Biochemist: What is the starting design, and how does it sit on its target?

The target, a DUF3630 family protein from Thalassotalea or possibly one domain of it, is: MKLTQINSHTVRLDLANQWDQEQALSLSQEILGKLGEHQVIETIAGADRFDCRFRFAEQDFVLHFEHYSESCWIEADDEFNELGIAPLLPVLIKR

The starting nanobody is: QVQLQESGGGLVQPGGSLRLSCAASGTISSLNVMGWYRQAPGKERELVASIIRDKYTYYAESVEGRFTISRDNVKNTLYLQMNSLKPEDTAMYYCRDFNTDSWGQGTQVTVSS

The two are predicted to dock like this:
């Protein structure tokens, strides 16, 4: 898995393998498992998308999967999140 | 914006200890996510430890239990306490602020008898 930071609030995840909509839940659990302690707040699944809102280090984020573009990204989830995506970088990059 | 300066490196025998410091100056509002990296000769730079808001820490498996990251908000200084040092810990150590992607110049740690 490779990370590309798009801006201060968004990081794209380039997954090694192609995936389909049925795999989104298990992939989300694998990705969030890299964080250690976290809390899943909400999961929204649709026909061609999957969104998982979670809390990590007292900050809220949304992990997004979009099937048609095969896109996966994380956004910092609220207008008051001054740290943006930075808290995730050390634990997700691991390099 | 943020300027980082490491210190505290040096030559130490195996089993010894060192404490690295990273002094921050300039625009300090971005010091909430910081970390230490190291780079040994001929190897890629690797993350050693990180800290979020002085509370949430991460350690590389190779240093867990031996190294401790901490921060003094009054002094705006990041620390890495390194105990039970091994020859494989020999590297240039760098501090990083993740918000601004700022790096220090590095401090050399050499573990050798």
């Amino acid at each position: 898995m490779k990370l590309t930071q798009i801006n201060s609030h968004t990081v794209r995840l380039d997954l090694a393998n192609q995936w389909d909509q049925e795999q989104a839940l298990s992939l989300s659990q694998e990705i969030l498992g890299k964080l250690g302690e976290h809390q899943v707040i909400e999961t929204i699944a649709g026909a061609d998308r999957f969104d998982c809102r979670f809390r990590f280090a007292e900050q809220d984020f949304v992990l997004h999967f979009e099937h048609y573009s095969e896109s996966c990204w994380i956004e910092a989830d609220d207008e008051f999140n001054e740290l943006g995506i930075a808290p995730l970088l050390p634990v997700l990059i691991k390099r | 914006q943020v300027q980082l300066q490491e210190s505290g490196g040096g030559l130490v025998q195996p089993g010894g200890s060192l404490r690295l410091s990273c002094a921050a100056s300039g625009t300090i509002s971005s010091l909430n996510v910081m970390g230490w990296y190291r780079q040994a000769p001929g190897k890629e730079r690797e993350l050693v430890a990180s800290i979020i808001r002085d509370k949430y820490t991460y350690y590389a498996e190779s240093v867990e239990g031996r190294f401790t990251i901490s921060r003094d908000n009054v002094k705006n200084t990041l620390y890495l306490q390194m105990n039970s040092l091994k020859p494989e810990d020999t590297a240039m150590y760098y501090c990083r602020d993740f918000n601004t992607d700022s790096w220090g110049q590095g401090t050399q740690v050499t573990v050798s008898s």

Structural biologist: Every structure and outcome here is computed, and none comes from a binding measurement. Numbering is sequential along each chain, with no antibody scheme.

The nanobody covers a target helix running through A86, P87, L89, P90, V91 and K94. Binder V33, L47, S50, I52, Y58 and F98 lie against it. Binder N32, R53 and N99 meet target L83 in a nearby loop, while binder K55 and Y56 engage E58 in another. Framework E44 forms a salt bridge with target R95.

Biochemist: What happens with S50L and K55H in CDR2, plus N99L in CDR3?

Structural biologist: Computed binding goes down. In the starting design, binder S50 rests on target P90, K55 pairs with target E58, and N99 hydrogen-bonds to the backbone of target L83. The variant cannot be placed reliably, so its contacts are unknown. Leucine may be too bulky beside the proline, but the changes cannot be separated.

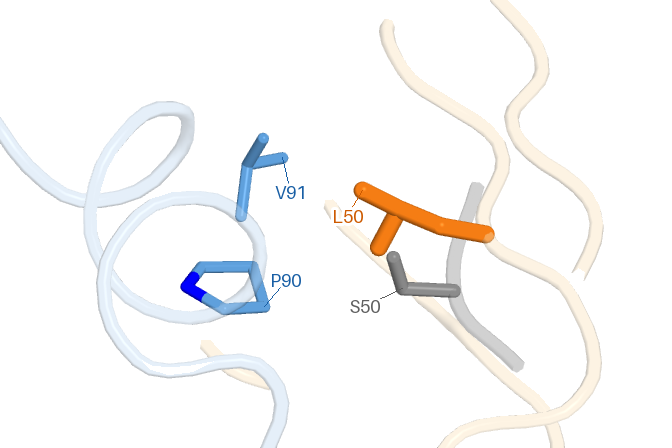
S50L beside target P90 and V91, with the old side chain gray, the new one orange and target residues blue. These views use one predicted model apiece and draw its polar contacts as dashes; the description keeps to bonds found in a majority of the models.

Biochemist: And V33F in CDR1 with Y56L in CDR2?

Structural biologist: The predicted effect is strongly negative. Binder V33 fits against target A86, P87 and P90, and Y56 lies along target A57 and E58, hydrogen-bonding to the latter. No trustworthy pose emerges for the variant. Leucine cannot make that bond, and a phenyl ring plausibly crowds the helix where valine fits.

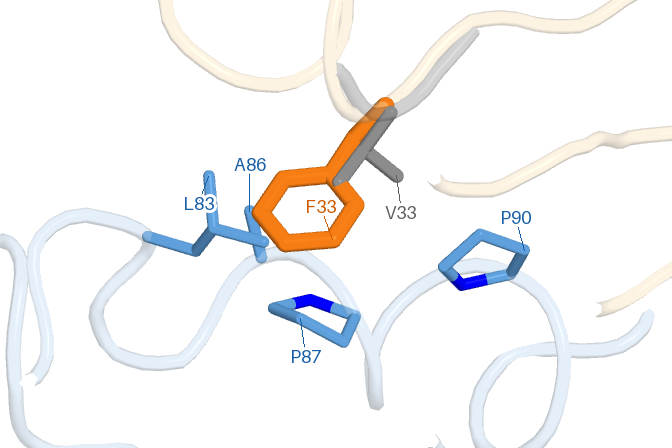
V33F laid onto the earlier design's pose, near target L83, A86, P87 and P90.

Biochemist: What about S50A and Y58N, both in CDR2?

Structural biologist: Computed binding goes up, and this variant becomes the incumbent. Binder A50 keeps the contact with target P90. Y58 leaned on target V91 and K94, whereas N58 stays against V91 and hydrogen-bonds to K94. The binder's Y59 backbone also bonds to K94, and its I52 trades target A57 for P90. Smaller side chains may let this strand settle closer to the helix, though neither change is tested alone.

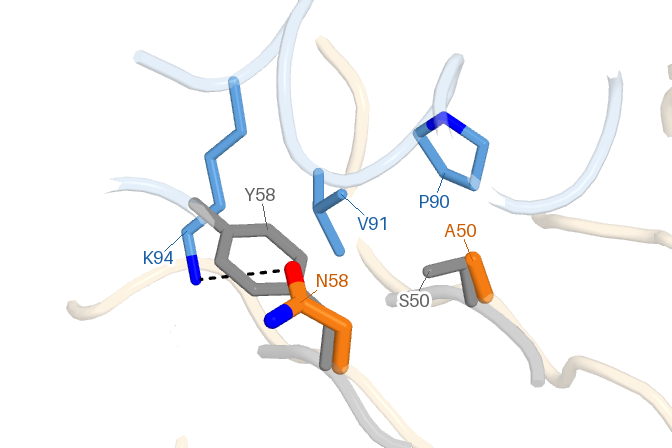
Y58N and S50A with target P90, V91 and K94.

Biochemist: How do N32L and V33T in CDR1 fare alongside Y56L?

Structural biologist: Computed binding is essentially unchanged, so the incumbent stays. Binder position 32 loses its faint touch on target L83. T33, shaped much like valine, keeps target A86, P87 and P90 but lets go of L83. L56 rests on target F56 and A57, giving up E58. Binder R53 leaves L83 and forms a salt bridge with E58, which may compensate. Since Y56L is tolerated here, suspicion for the earlier collapse shifts toward V33F.

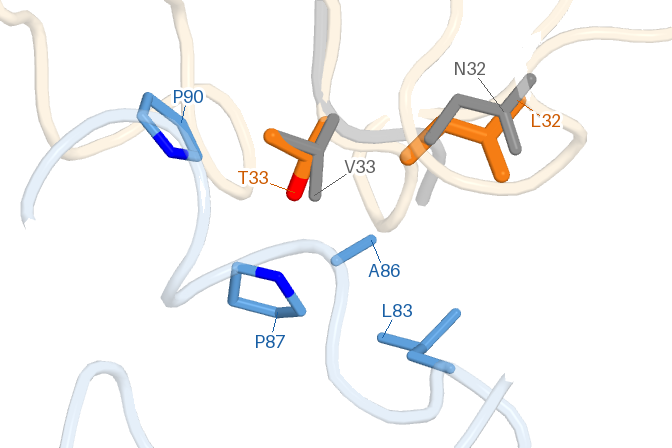
V33T and N32L with target L83, A86, P87 and P90.

Biochemist: Suppose Y56L comes with I52Y in CDR2 and F98Y in CDR3?

Structural biologist: Computed binding goes down sharply. In the incumbent, binder I52 nestles among target F56, P87 and P90, and F98 covers target L89 and P90. The variant's placement is too uncertain to read. Both surfaces are nonpolar, so a tyrosine's bulk at 52 or its hydroxyl at 98 could be unwelcome.

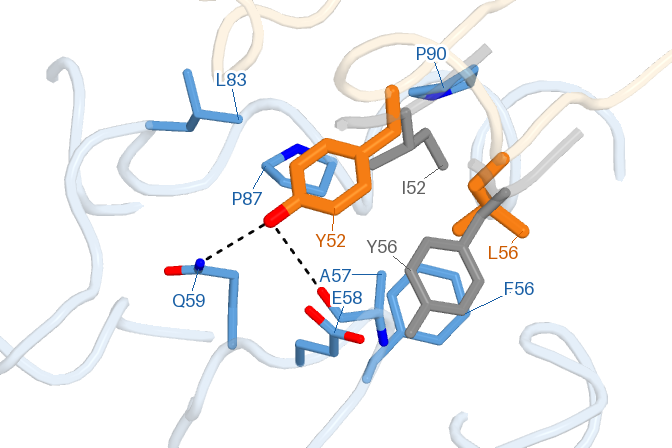
I52Y and Y56L with target F56, A57, E58, Q59, L83, P87 and P90.

Biochemist: What of the conservative CDR2 set I52V, K55R and Y56F?

Structural biologist: The predicted effect is negative. Binder V52, a carbon shorter, keeps target P87 but no longer reaches target F56 or P90. R55 preserves the salt bridge to target E58. The phenylalanine still lies along target A57 and E58, but has no hydroxyl to bond with. The binder's Y59 backbone bond to target K94 also disappears. Thinner packing and lost hydrogen bonds could both contribute.

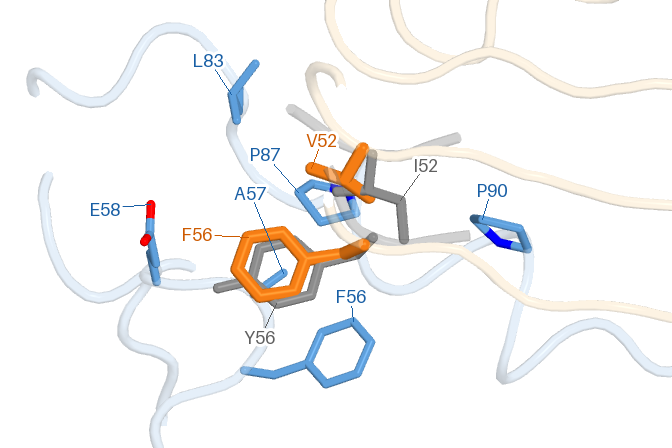
I52V and Y56F with target F56, A57, E58, L83, P87 and P90.

Biochemist: And L31M in CDR1, N58L in CDR2 and R96Q in CDR3?

Structural biologist: Computed binding goes down. Binder L58 touches target P90 as well as V91, but cannot make asparagine's hydrogen bond to K94. Position 31 makes no lasting contact either way, and Q96 loses arginine's glancing touch on target I93. A polar group may suit this spot beside the lysine better than extra hydrocarbon, although the other changes could matter.

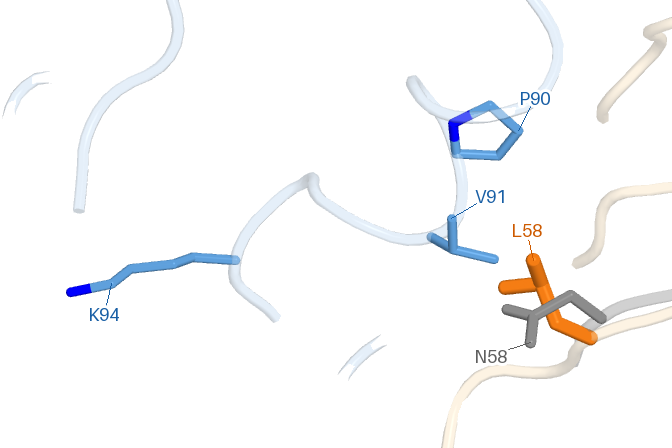
N58L with target P90, V91 and K94.

Biochemist: What does the CDR1 run L31W, N32W and V33Y do?

Structural biologist: It has a large negative predicted effect, and no dependable pose results. In the incumbent, binder L31 makes no regular contact, N32 grazes target L83, and V33 sits against L83 and the helix. This is another aromatic at 33 accompanying a steep drop, which suggests limited room, though the tryptophans might also disturb the loop.

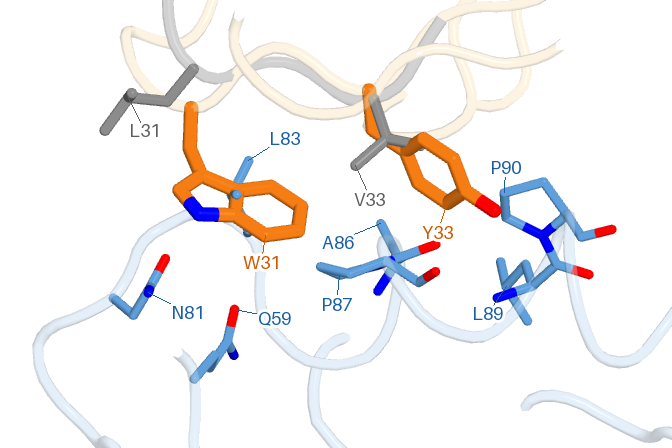
V33Y and L31W laid onto the earlier design's pose, with target Q59, N81, L83, A86, P87, L89 and P90.

Biochemist: How about N99V and D101N in CDR3?

Structural biologist: The predicted effect is positive, and both changes enter the incumbent. Binder V99 gives up asparagine's hydrogen bond to the backbone of target L83 and makes nonpolar contact with that leucine instead. An exposed hydrogen bond competes with water, so covering the leucine may be worth more. Position 101 stays off the target, but removing its charge could act indirectly.

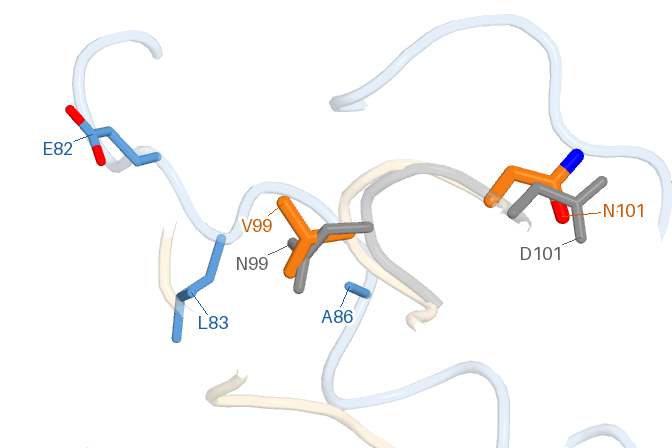
N99V and D101N with target E82, L83 and A86.

Biochemist: What comes of I52L with Y56W?

Structural biologist: Computed binding goes down. Binder L52 touches target A57 and P87 but loses target F56 and P90. W56 merely brushes target F56, abandoning tyrosine's hold on A57 and E58. Binder R53 gains a salt bridge to E58 while losing target Q59 and L83, and binder N58 leaves target V91. Shape seems to count here, since leucine is isoleucine's size and tryptophan is larger than tyrosine, yet both sit less snugly.

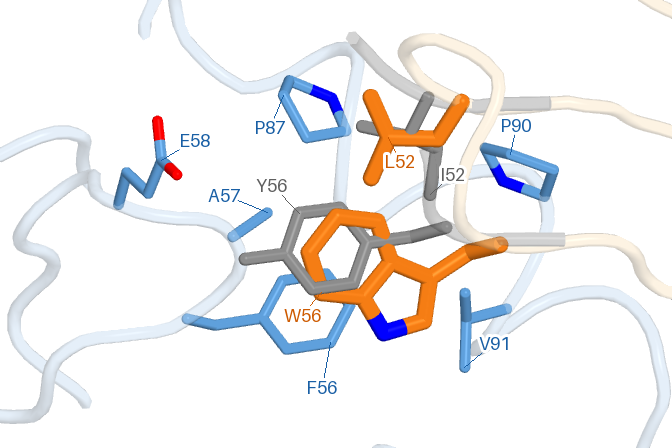
I52L and Y56W with target F56, A57, E58, P87, P90 and V91.

Biochemist: And I52R with Y59E, both in CDR2?

Structural biologist: Computed binding goes down steeply, with no reliable placement. Arginine would bring a charge into the nonpolar niche of target F56, P87 and P90, a likely cost. Binder Y59 bonds to target K94 through its backbone, which glutamate could also do, so that contact says little about the second change.

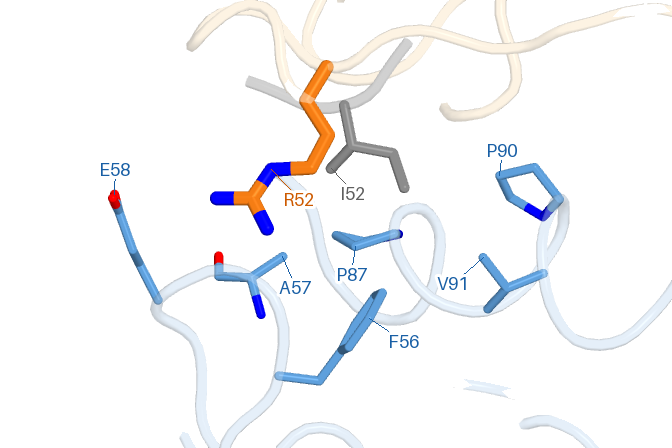
I52R laid onto the earlier design's pose, with target F56, A57, E58, P87, P90 and V91.

Biochemist: What happens when V33A accompanies Y56F?

Structural biologist: The predicted effect is negative. Binder A33 only skims target L83 and A86, losing valine's contact with both prolines. The phenylalanine again lacks the hydrogen bond to target E58, and binder I52 slips off target F56 and P90. Binder E44 gains a salt bridge to target R95 and F98 reaches target A86, without making up the difference. Alanine probably leaves the site underfilled.

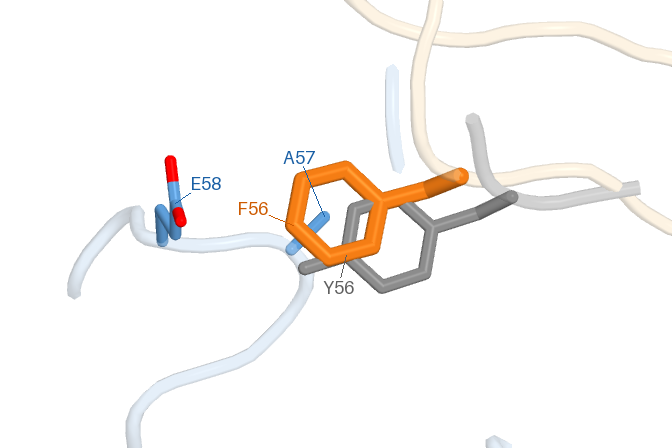
Y56F with target A57 and E58.

Biochemist: What about Y56N, N58L and F98M?

Structural biologist: The predicted effect is heavily negative. Binder N56 no longer holds target A57 or E58. L58 extends from target V91 to P90 and K94, M98 keeps phenylalanine's partners, target L89 and P90, and V99 gains target A86. Vacating the loop is the clearest loss, although flexible methionine may also cover the helix less well than a ring.

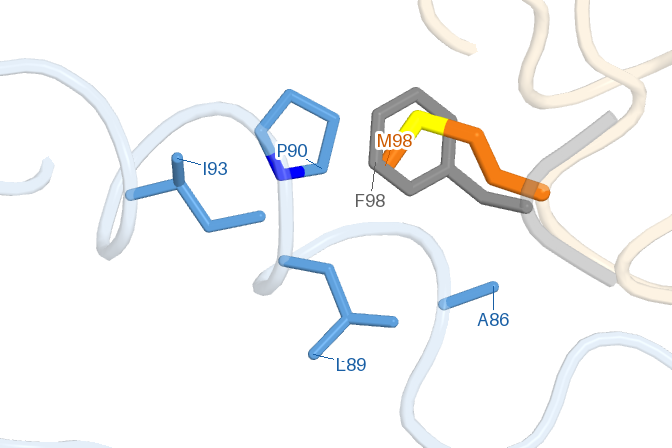
F98M with target A86, L89, P90 and I93.

Biochemist: And serine at both sites, A50S and N58S?

Structural biologist: The predicted effect is about neutral, and the incumbent stands. Binder S50 still meets target P90, although I52 loses it. S58 exchanges contact with target V91 for a hydrogen bond to K94. Apparently either small residue serves at 50, and either short polar one at 58.

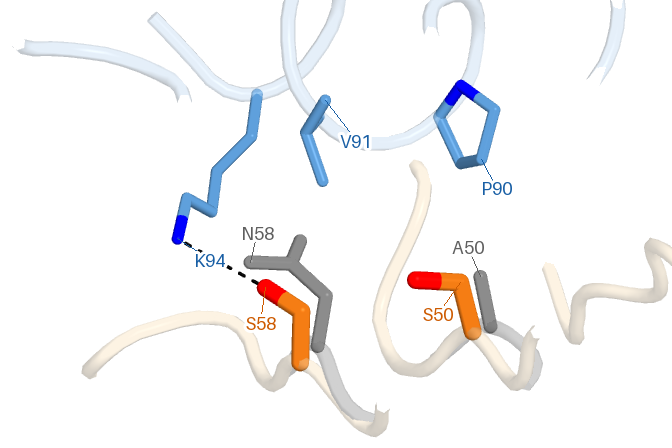
N58S and A50S with target P90, V91 and K94.

Biochemist: How do I28G in CDR1 and V99I fare?

Structural biologist: Computed binding hardly moves, so neither is adopted. Binder position 28 stays clear of the target. I99 only lightly meets target L83 and A86, where valine sat firmly on L83, so the extra carbon seems to add nothing.

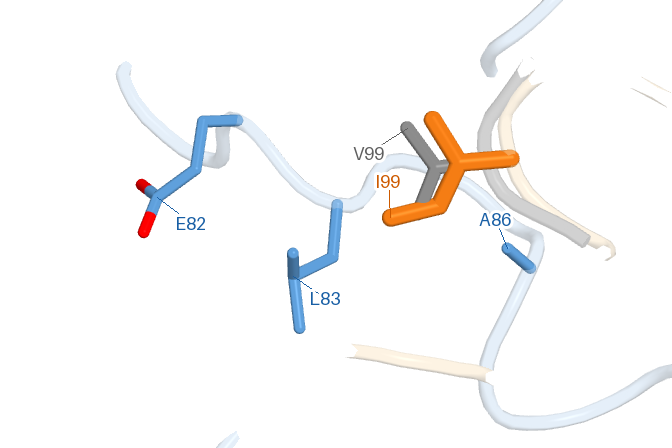
V99I with target E82, L83 and A86.

Biochemist: What if I28G comes with N32Q and K55N?

Structural biologist: Computed binding goes up, making this the incumbent. Binder G28 remains off the target, and Q32 lies against target L83 as asparagine did. N55 gives up the salt bridge to target E58, and Y56 loses its hydrogen bond there too. The contacts do not explain the gain, and no single change can take the credit.

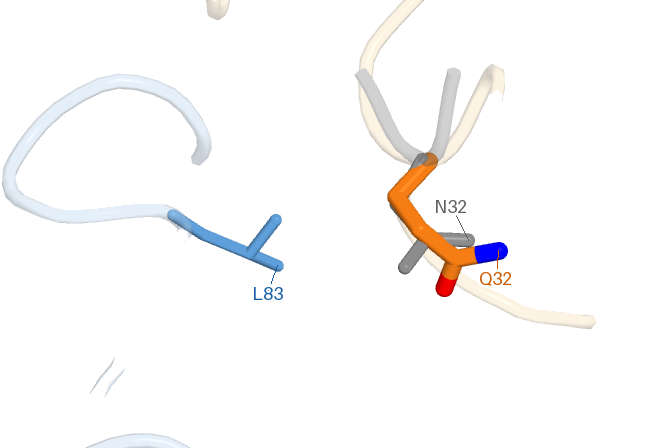
N32Q beside target L83.

Biochemist: Which design is best overall?

Structural biologist: That last variant, whose sequence is: QVQLQESGGGLVQPGGSLRLSCAASGTGSSLQVMGWYRQAPGKERELVAAIIRDNYTNYAESVEGRFTISRDNVKNTLYLQMNSLKPEDTAMYYCRDFVTNSWGQGTQVTVSS

It carries I28G, N32Q, S50A, K55N, Y58N, N99V and D101N. Its computed binding is far above the start's, and its interface is predicted with confidence.

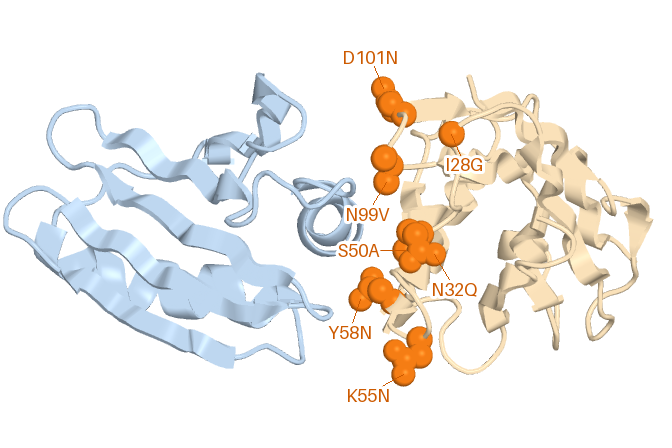
The final complex, target pale blue and binder pale orange, with side chains that differ from the start as orange spheres.

Biochemist: So what does this target want from a binder?

Structural biologist: The predictions favor close nonpolar cover of the helix around target P87 and P90. That means a valine-sized residue at binder 33, isoleucine at 52, phenylalanine at 98 and a small residue at 50, with framework L47 alongside. Position 58 suits a short polar side chain near target V91 and K94. Binder Q32 and V99 cover target L83, while Y56 and R53 hold the stretch from target A57 to Q59. The salt bridge from binder 55 appears dispensable.

They disfavor aromatics or alanine at 33, every replacement tried at 52, leucine at 58, and a residue at 56 that leaves the loop uncovered. Because the changes came in groups, these preferences are inferences, but they point to a snug fit over added bulk.